# Side-chain preferences of a nanobody modelled against a Varibaculum oxidoreductase

The target was an SDR family NAD(P)-dependent oxidoreductase from Varibaculum, or possibly one domain of it: MSWVLVTGASSGLGLEFCNQLAGRGHNVVMVARRENVLVAEAQRIENYYGVTCEVLPADLATQPGLKAVARRLAAEKRPISLLVNNAGFALAEDFVDGSASQQVRGLNVMVRAVMLLSQTAASRMRRRGRGAILNVSSVASGTAMGTYAAHKTWVEIFSCALVEELRGSGVQVMALKPGTTDTGFFSKITTKIEDVPTIARLTPEYVVEQALNDLARGKVISVPSVIYKVMDFLTWKAPRSLVCRFTGYLQRDRFRV

The starting binder was a 125-residue nanobody: QVQLVESGGGSVQAGGSLRLSCAASGKTYLANAMGWFRQAPGKEREGVAALDLDQDVPYYADSVKGRFTVSLDNAKNTVYLQMNSLKPEDTALYYCAAETQYYSPGSGLSTSIYWGQGTQVTVSA

Predicted structure:
């Protein structure tokens, strides 16, 4: 059985990735900050699917956490055949008046960790002549929706660049651009909450299933759901100043209530 | 299942401070977020502050930004709400809440919200 490594593995899409990859017969290295959560979910996955889970508690915003995961990706025993760079988060504050330390933390998790873990994984996979990297971007990529959108745009473009660099090597890279999943606990905090229409809501199960199917088909970019495929197309084809003004307005309205 | 018990409510004059505590017990590792909601008389329950437990990222309602701070003592499984510069409009019943996730192979990822009993905060002019 092959080994896959998933960051942000304790909840949300990351946990769903662990579950579906285990259901496909892969052993899983689960990376997240909270060890007790990882241990509980690893046991659950092992018991249900009959695979092996390795728990790797690490804070990807820190140098030691990043080095620990990079070391695991470089290991000769139980080599990683698929890296899923999923860890990330959005901040609900204006950038200018917000926390610099939180912004740096977001950059380190969503940009620096993706860059450095992908470098280590790609180097080892290319040497073996096979492997895959799945980088979780967002449909916010290409929009003016805060530093989160900037980071996710970096991830999308970086993934495309890495595809071209690794062409012919046997190493595959894909960017996943999920849309909105079910409404979260936090949307109720900002007090200006409009539910996403039912037709546009996505489940983590659907998003991950589509992503893994698209990876198997050799896709470079995966955008689950026709609605989000259309929105993503418009984001990248419409005049940049209009996209930025419109999505920037939506960002300000969402968090200024 | 997760159980939540609030404490620290009371009466204070405008400009004063209070600290609410929410002790979590049970399968607390299932929680991916914890936070505070409040309900003033005659109004709908509204969100006040919450903490993403995976990323350690706080969220605040605009009405409390800069005055309230949410934090977690992971060793005690206790979430705090430090309320400074209190105003009469902060008077409400404050509820602790925890969002949990569980995974079922047939139905995927599901969420549930667990609520505390509430603690009263009264701010007099």

The site extended from the target's loop residues S10 to G12, R33 and R34 to a nonpolar helical patch at F185, F186 and I189. The F89 loop lay on one flank, and the helices bearing N19 and Y48 on another. Residues are numbered sequentially along each chain, without an antibody numbering scheme.

All structures and binding outcomes here were computed, and none was measured. Each round altered the running best, and its swaps were carried forward only if predicted binding improved.

## CDR2 and the base of CDR3

The first round swapped Q to Y at position 55 in CDR2. The glutamine had rested on the target's F89 and hydrogen-bonded through its backbone to R33. Carrying tyrosine, the binder was greatly improved in predicted binding and became the running best. The ring lay against the target's G88 and F89, with its hydroxyl bonded to the G88 backbone, while the binder's L53 took over the bond to R33. Glycine leaves the main chain exposed, which probably suited a flat ring.

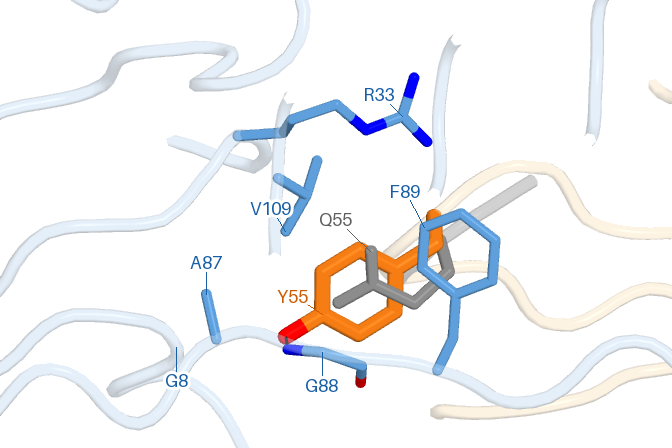
Q to Y at position 55 near the target's R33, G88 and F89, with the old side chain gray, the new one orange and target residues blue. Throughout, dashed lines are the polar contacts of just the one model drawn; some don't hold up in repeat predictions, and the text doesn't count them.

Round two swapped A to Q at position 97, at the base of CDR3, where alanine sat against the target's F185. In the model, this appeared to compromise binding severely. Glutamine only grazed F185, and new contacts from the binder's E99 and Q101 did not compensate. A long polar side chain probably fitted poorly in this tight, nonpolar spot.

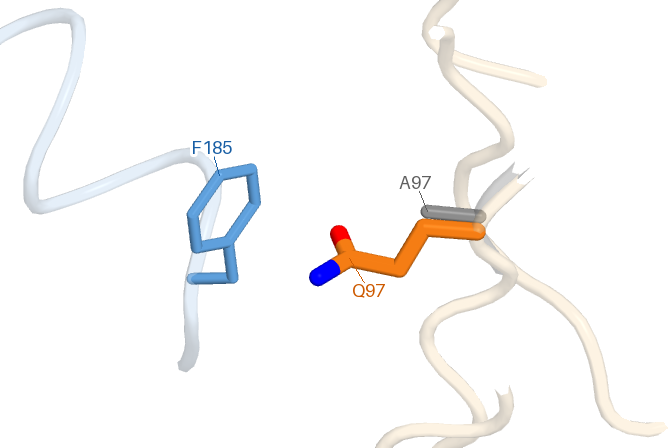
A to Q at position 97, with the target's F185.

Round three swapped Y to L at position 55, replacing the ring that covered the target's G88 and F89. The product was probably a much worse binder. Leucine kept F89 but lost G88, and the binder's neighbouring D56 and V57 lost their contacts with the target's Q102 and L91. Hydrophobicity alone seemed insufficient here.

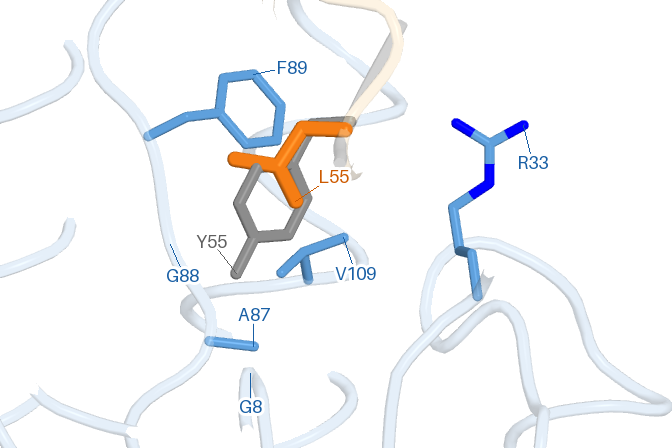
Y to L at position 55, beside the target's R33, G88 and F89.

Round four swapped A to V at position 97, again replacing the methyl group against the target's F185. When valine was introduced, predicted binding declined. It touched both F185 and F186, but the binder's A33 and A50 lost contact with F185. Together with the glutamine result, this suggested that extra bulk disturbed the fit around that ring.

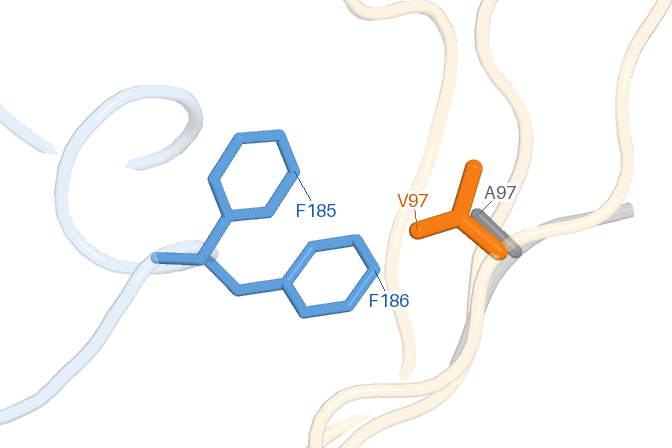
A to V at position 97, with the target's F185 and F186.

## CDR1, CDR3 and the helical flank

Round five swapped L to D at position 30 in CDR1, where leucine had made no consistent target contact. With aspartate, the binder was impaired in predicted binding. The carboxylate lay near the target's E41, so repulsion was a likely cause. The binder's E99 also lost its hydrogen bond to the F185 backbone.

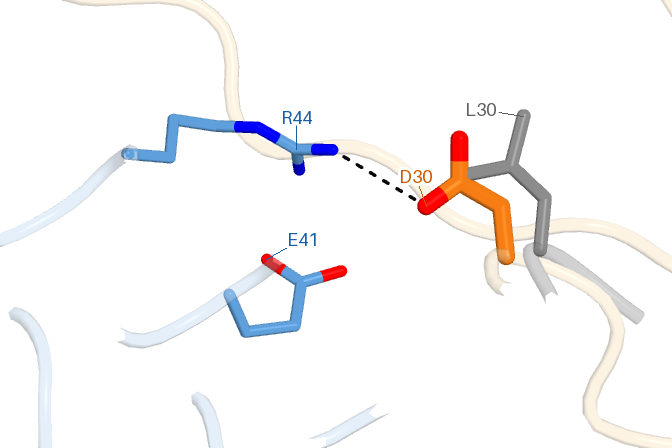
L to D at position 30, near the target's E41 and R44.

Round six swapped Y to F at position 103 in CDR3, where tyrosine leaned on the target's N19. The calculation suggested that this compromised binding. Yet phenylalanine reached the target's I45, Y48 and Y49 as well as N19, and its backbone bonded to E41. These wider contacts did not explain the decline.

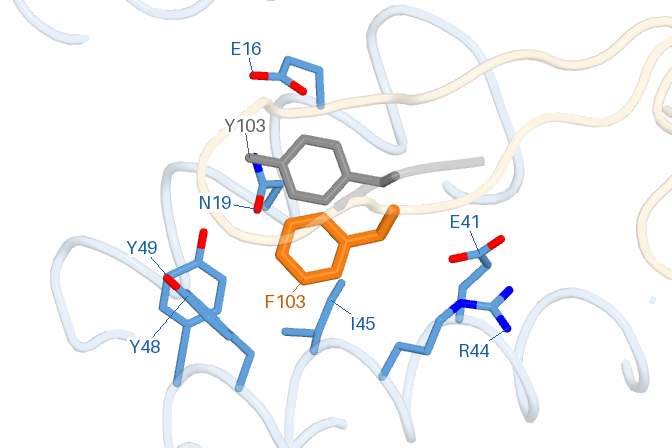
Y to F at position 103, among the target's N19, E41, I45, Y48 and Y49.

Round seven combined Y to Q at position 29 with L to D at position 53. The tyrosine had covered the target's N36, V37 and A40, while the leucine lay against R34 and bonded through its backbone to R33. This design was predicted to be a much worse binder. It could not be placed reliably on the target, so no new contacts could be read. Losing two largely nonpolar surfaces may have mattered, but neither swap could be blamed individually.

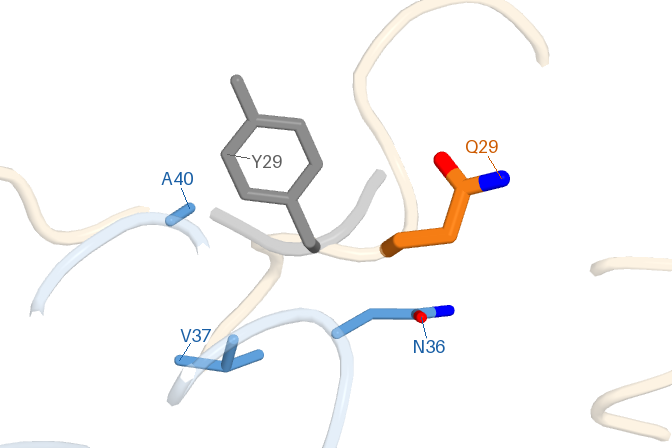
Y to Q at position 29, with the target's N36, V37 and A40.

## CDR2 between S10 and F89

Round eight swapped Y to E at position 55, removing the ring from the target's G88 and F89. Once glutamate was in place, computed binding fell sharply. It touched F89 and formed a salt bridge with the target's R105, but lost G88, and the binder's L53 and D56 lost their backbone hydrogen bonds. An exposed charge pair apparently could not replace the ring.

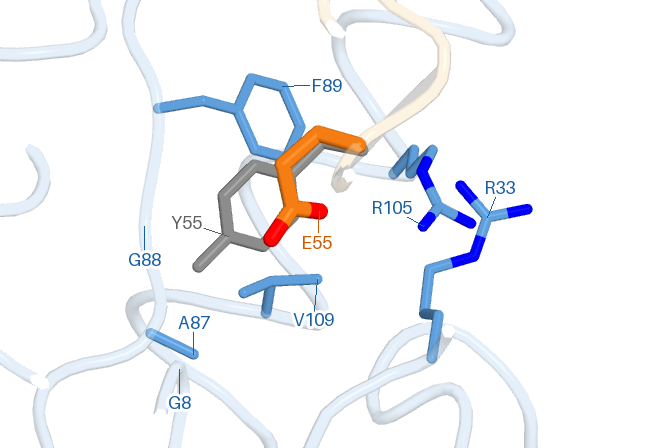
Y to E at position 55, near the target's G88, F89 and R105.

Round nine paired D to S at position 54 with Y to F at position 55. The aspartate had hydrogen-bonded to the target's S10, S11 and R33 and formed a salt bridge with R34, while the tyrosine engaged G88 and F89. Carrying both swaps, the binder had weaker predicted binding. Phenylalanine lay along the target's A87, G88 and F89, but serine scarcely reached the aspartate's partners. The lost polar network was a plausible cause, although the missing hydroxyl could have contributed.

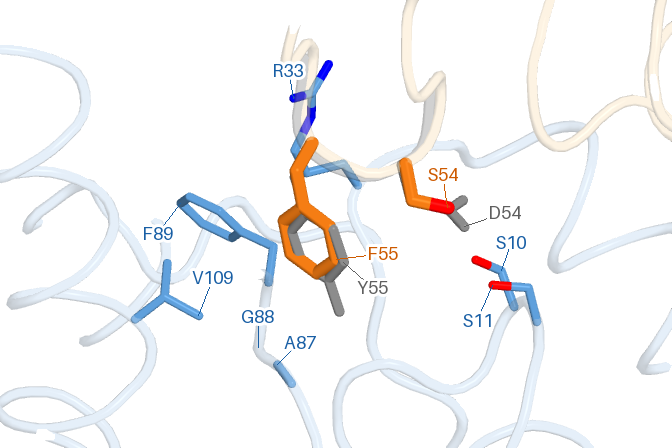
Y to F at position 55 and D to S at position 54, with the target's S10, S11, R33, G88 and F89.

Round ten combined Y to F at position 55, against the target's G88 and F89, with P to G at position 105, where proline rested on the target's Y48. The pair appeared neutral in the model and was not kept. Phenylalanine again covered A87 to F89, while glycine largely let go of Y48. Unless the swaps offset each other, the ring at 55 mattered more than its hydroxyl, which pointed to the loss of D54 as the problem in round nine.

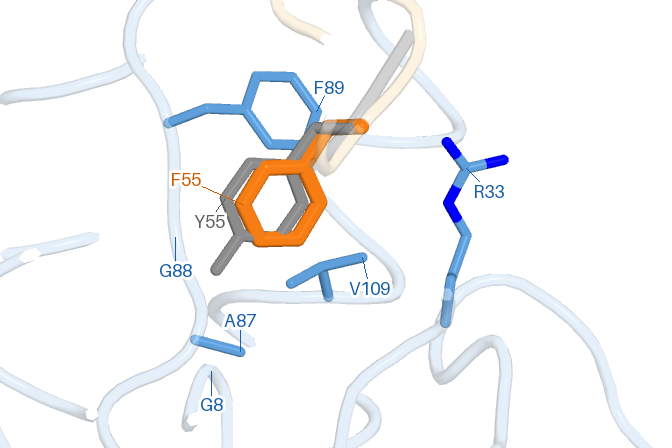
Y to F at position 55, beside the target's A87, G88 and F89.

## The CDR3 loop and its CDR1 neighbours

Round eleven swapped Y to L at position 103, replacing the ring beside the target's N19. This gave a probably better binder, which became the running best. Leucine settled among the target's L15, N19 and I45, with a backbone bond to E41, and the binder's P105 gained contacts with R44 and Y49. Since phenylalanine had also reached I45 and E41, the advantage may have come from a smaller, branched side chain fitting between the helices better than either ring.

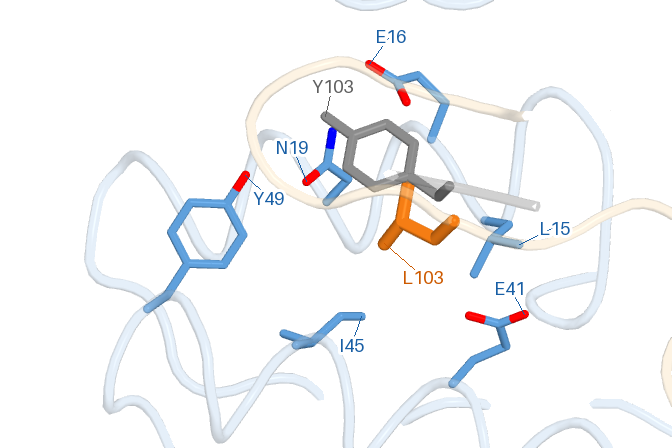
Y to L at position 103, among the target's L15, N19, E41 and I45.

Round twelve swapped G to V at position 106, whose backbone had bonded to the target's Y49. With valine introduced, modelled binding declined. That bond disappeared, valine found no lasting partner, and the binder's P105 lost R44 and Y49. The loop probably needed a conformation that glycine adopts easily and a β-branched residue does not.

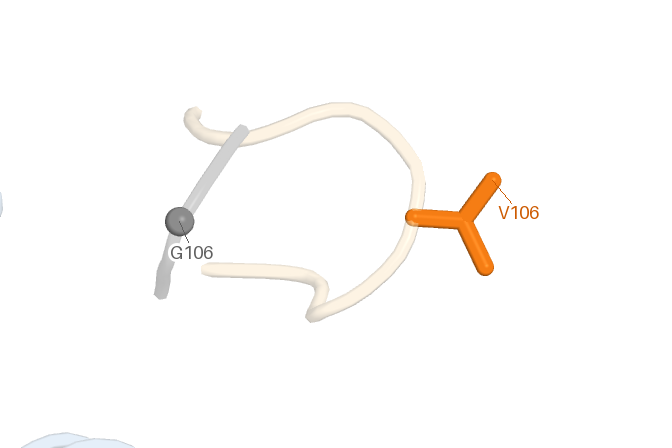
G to V at position 106, with the old binder laid onto the new pose and no target residue close enough to draw.

Round thirteen paired Y to F at position 29 with L to Y at position 103. The tyrosine had touched the target's N36 and A40, and the leucine L15, N19, E41 and I45. The resulting binder was impaired in predicted binding. Its F29 only brushed N36, its Y103 touched just N19 and R44, and its P105 and G106 lost their hold on Y49. Undoing round eleven could have accounted for this, leaving the effect at position 29 uncertain.

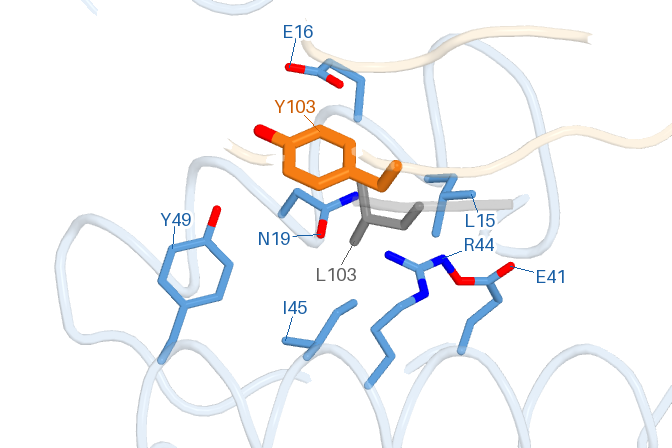
L to Y at position 103, with the target's L15, N19, R44 and I45.

Round fourteen combined N to R at position 32 with S to R at position 107. The asparagine had made only faint contact with the target's S11, R34 and F186, as had the serine with E205. The pair appeared to boost computed binding, and both swaps entered the running best. Neither arginine made a firm contact, so the local interactions did not explain the gain. Elsewhere, the binder's G47 bonded to the target's K188 backbone, Y59 reached I193 and E99 bonded to T183. The effect may have been indirect and could not be assigned to either swap.

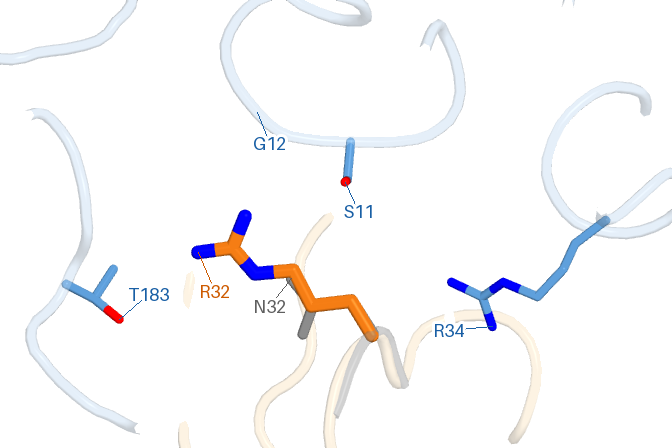
N to R at position 32, near the target's S11, G12, R34 and T183.

Round fifteen swapped Y to F at position 102, where the ring lay against the target's R44. The model indicated a probably neutral change, which was not retained. Phenylalanine made the same contact, suggesting that the hydroxyl added little.

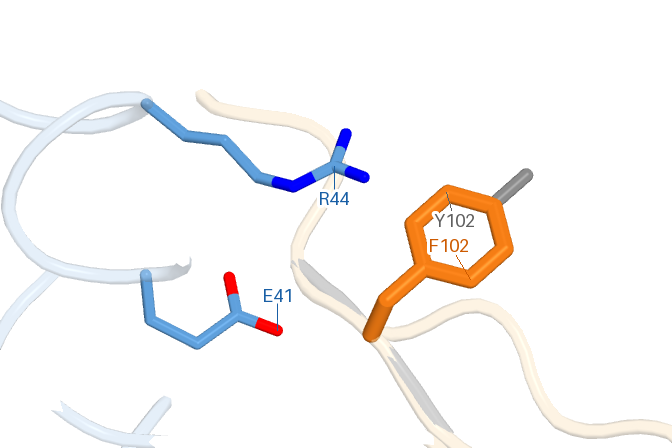
Y to F at position 102, with the target's E41 and R44.

Round sixteen swapped E to L at position 99, where glutamate bonded to the target's T183 and touched F185. Predicted binding held steady, and the running best stayed as it was. Leucine kept F185 but lost T183, while the binder's R32 gained a bond to the target's S10 backbone and drew near the like-charged R34. These gains and losses may have balanced.

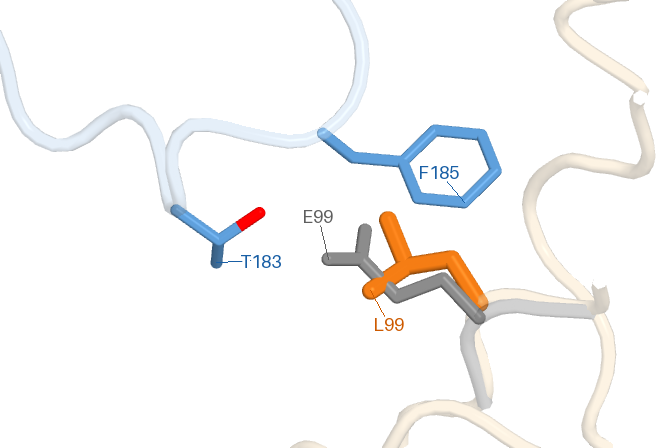
E to L at position 99, with the target's T183 and F185.

## The interface as a whole

The best design overall came from round fourteen: QVQLVESGGGSVQAGGSLRLSCAASGKTYLARAMGWFRQAPGKEREGVAALDLDYDVPYYADSVKGRFTVSLDNAKNTVYLQMNSLKPEDTALYYCAAETQYLSPGRGLSTSIYWGQGTQVTVSA

It carried Q to Y at position 55, Y to L at position 103, N to R at position 32 and S to R at position 107. Its interface was modelled with confidence, and its predicted binding was far better than that of the starting nanobody.

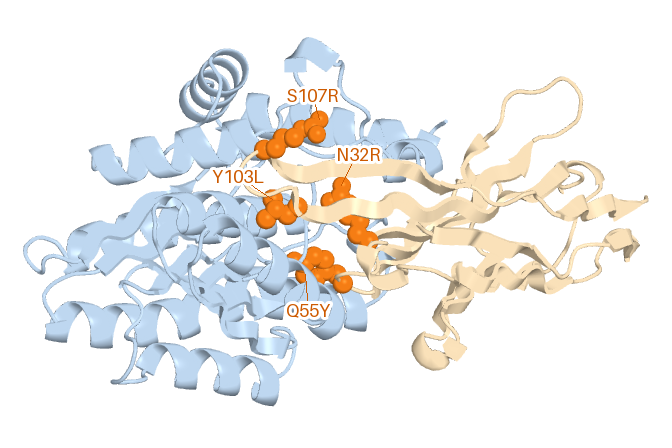
The final complex, with the target pale blue, the binder pale orange and side chains that differ from the start as orange spheres.

The predictions favored an aromatic ring at binder position 55 against the target's G88 and F89, and probably aspartate at 54 for S10, S11 and R34. In CDR3, they favored alanine at 97 beside the target's F185, leucine at 103 between L15 and I45, and glycine at 106 near Y49. The binder's A33, F37, A50 and Y59 covered the target's nonpolar patch around F185, F186 and I189, but were never varied. Arginines at 32 and 107 were favored as a pair, while position 102 tolerated phenylalanine and 99 tolerated leucine.

The models argued against non-aromatic residues at 55, added bulk at 97 or 106, rings at 103, a negative charge at 30 near the target's E41, and glutamine at 29 combined with aspartate at 53. Overall, they favored side chains that fitted without disturbing their neighbours' contacts.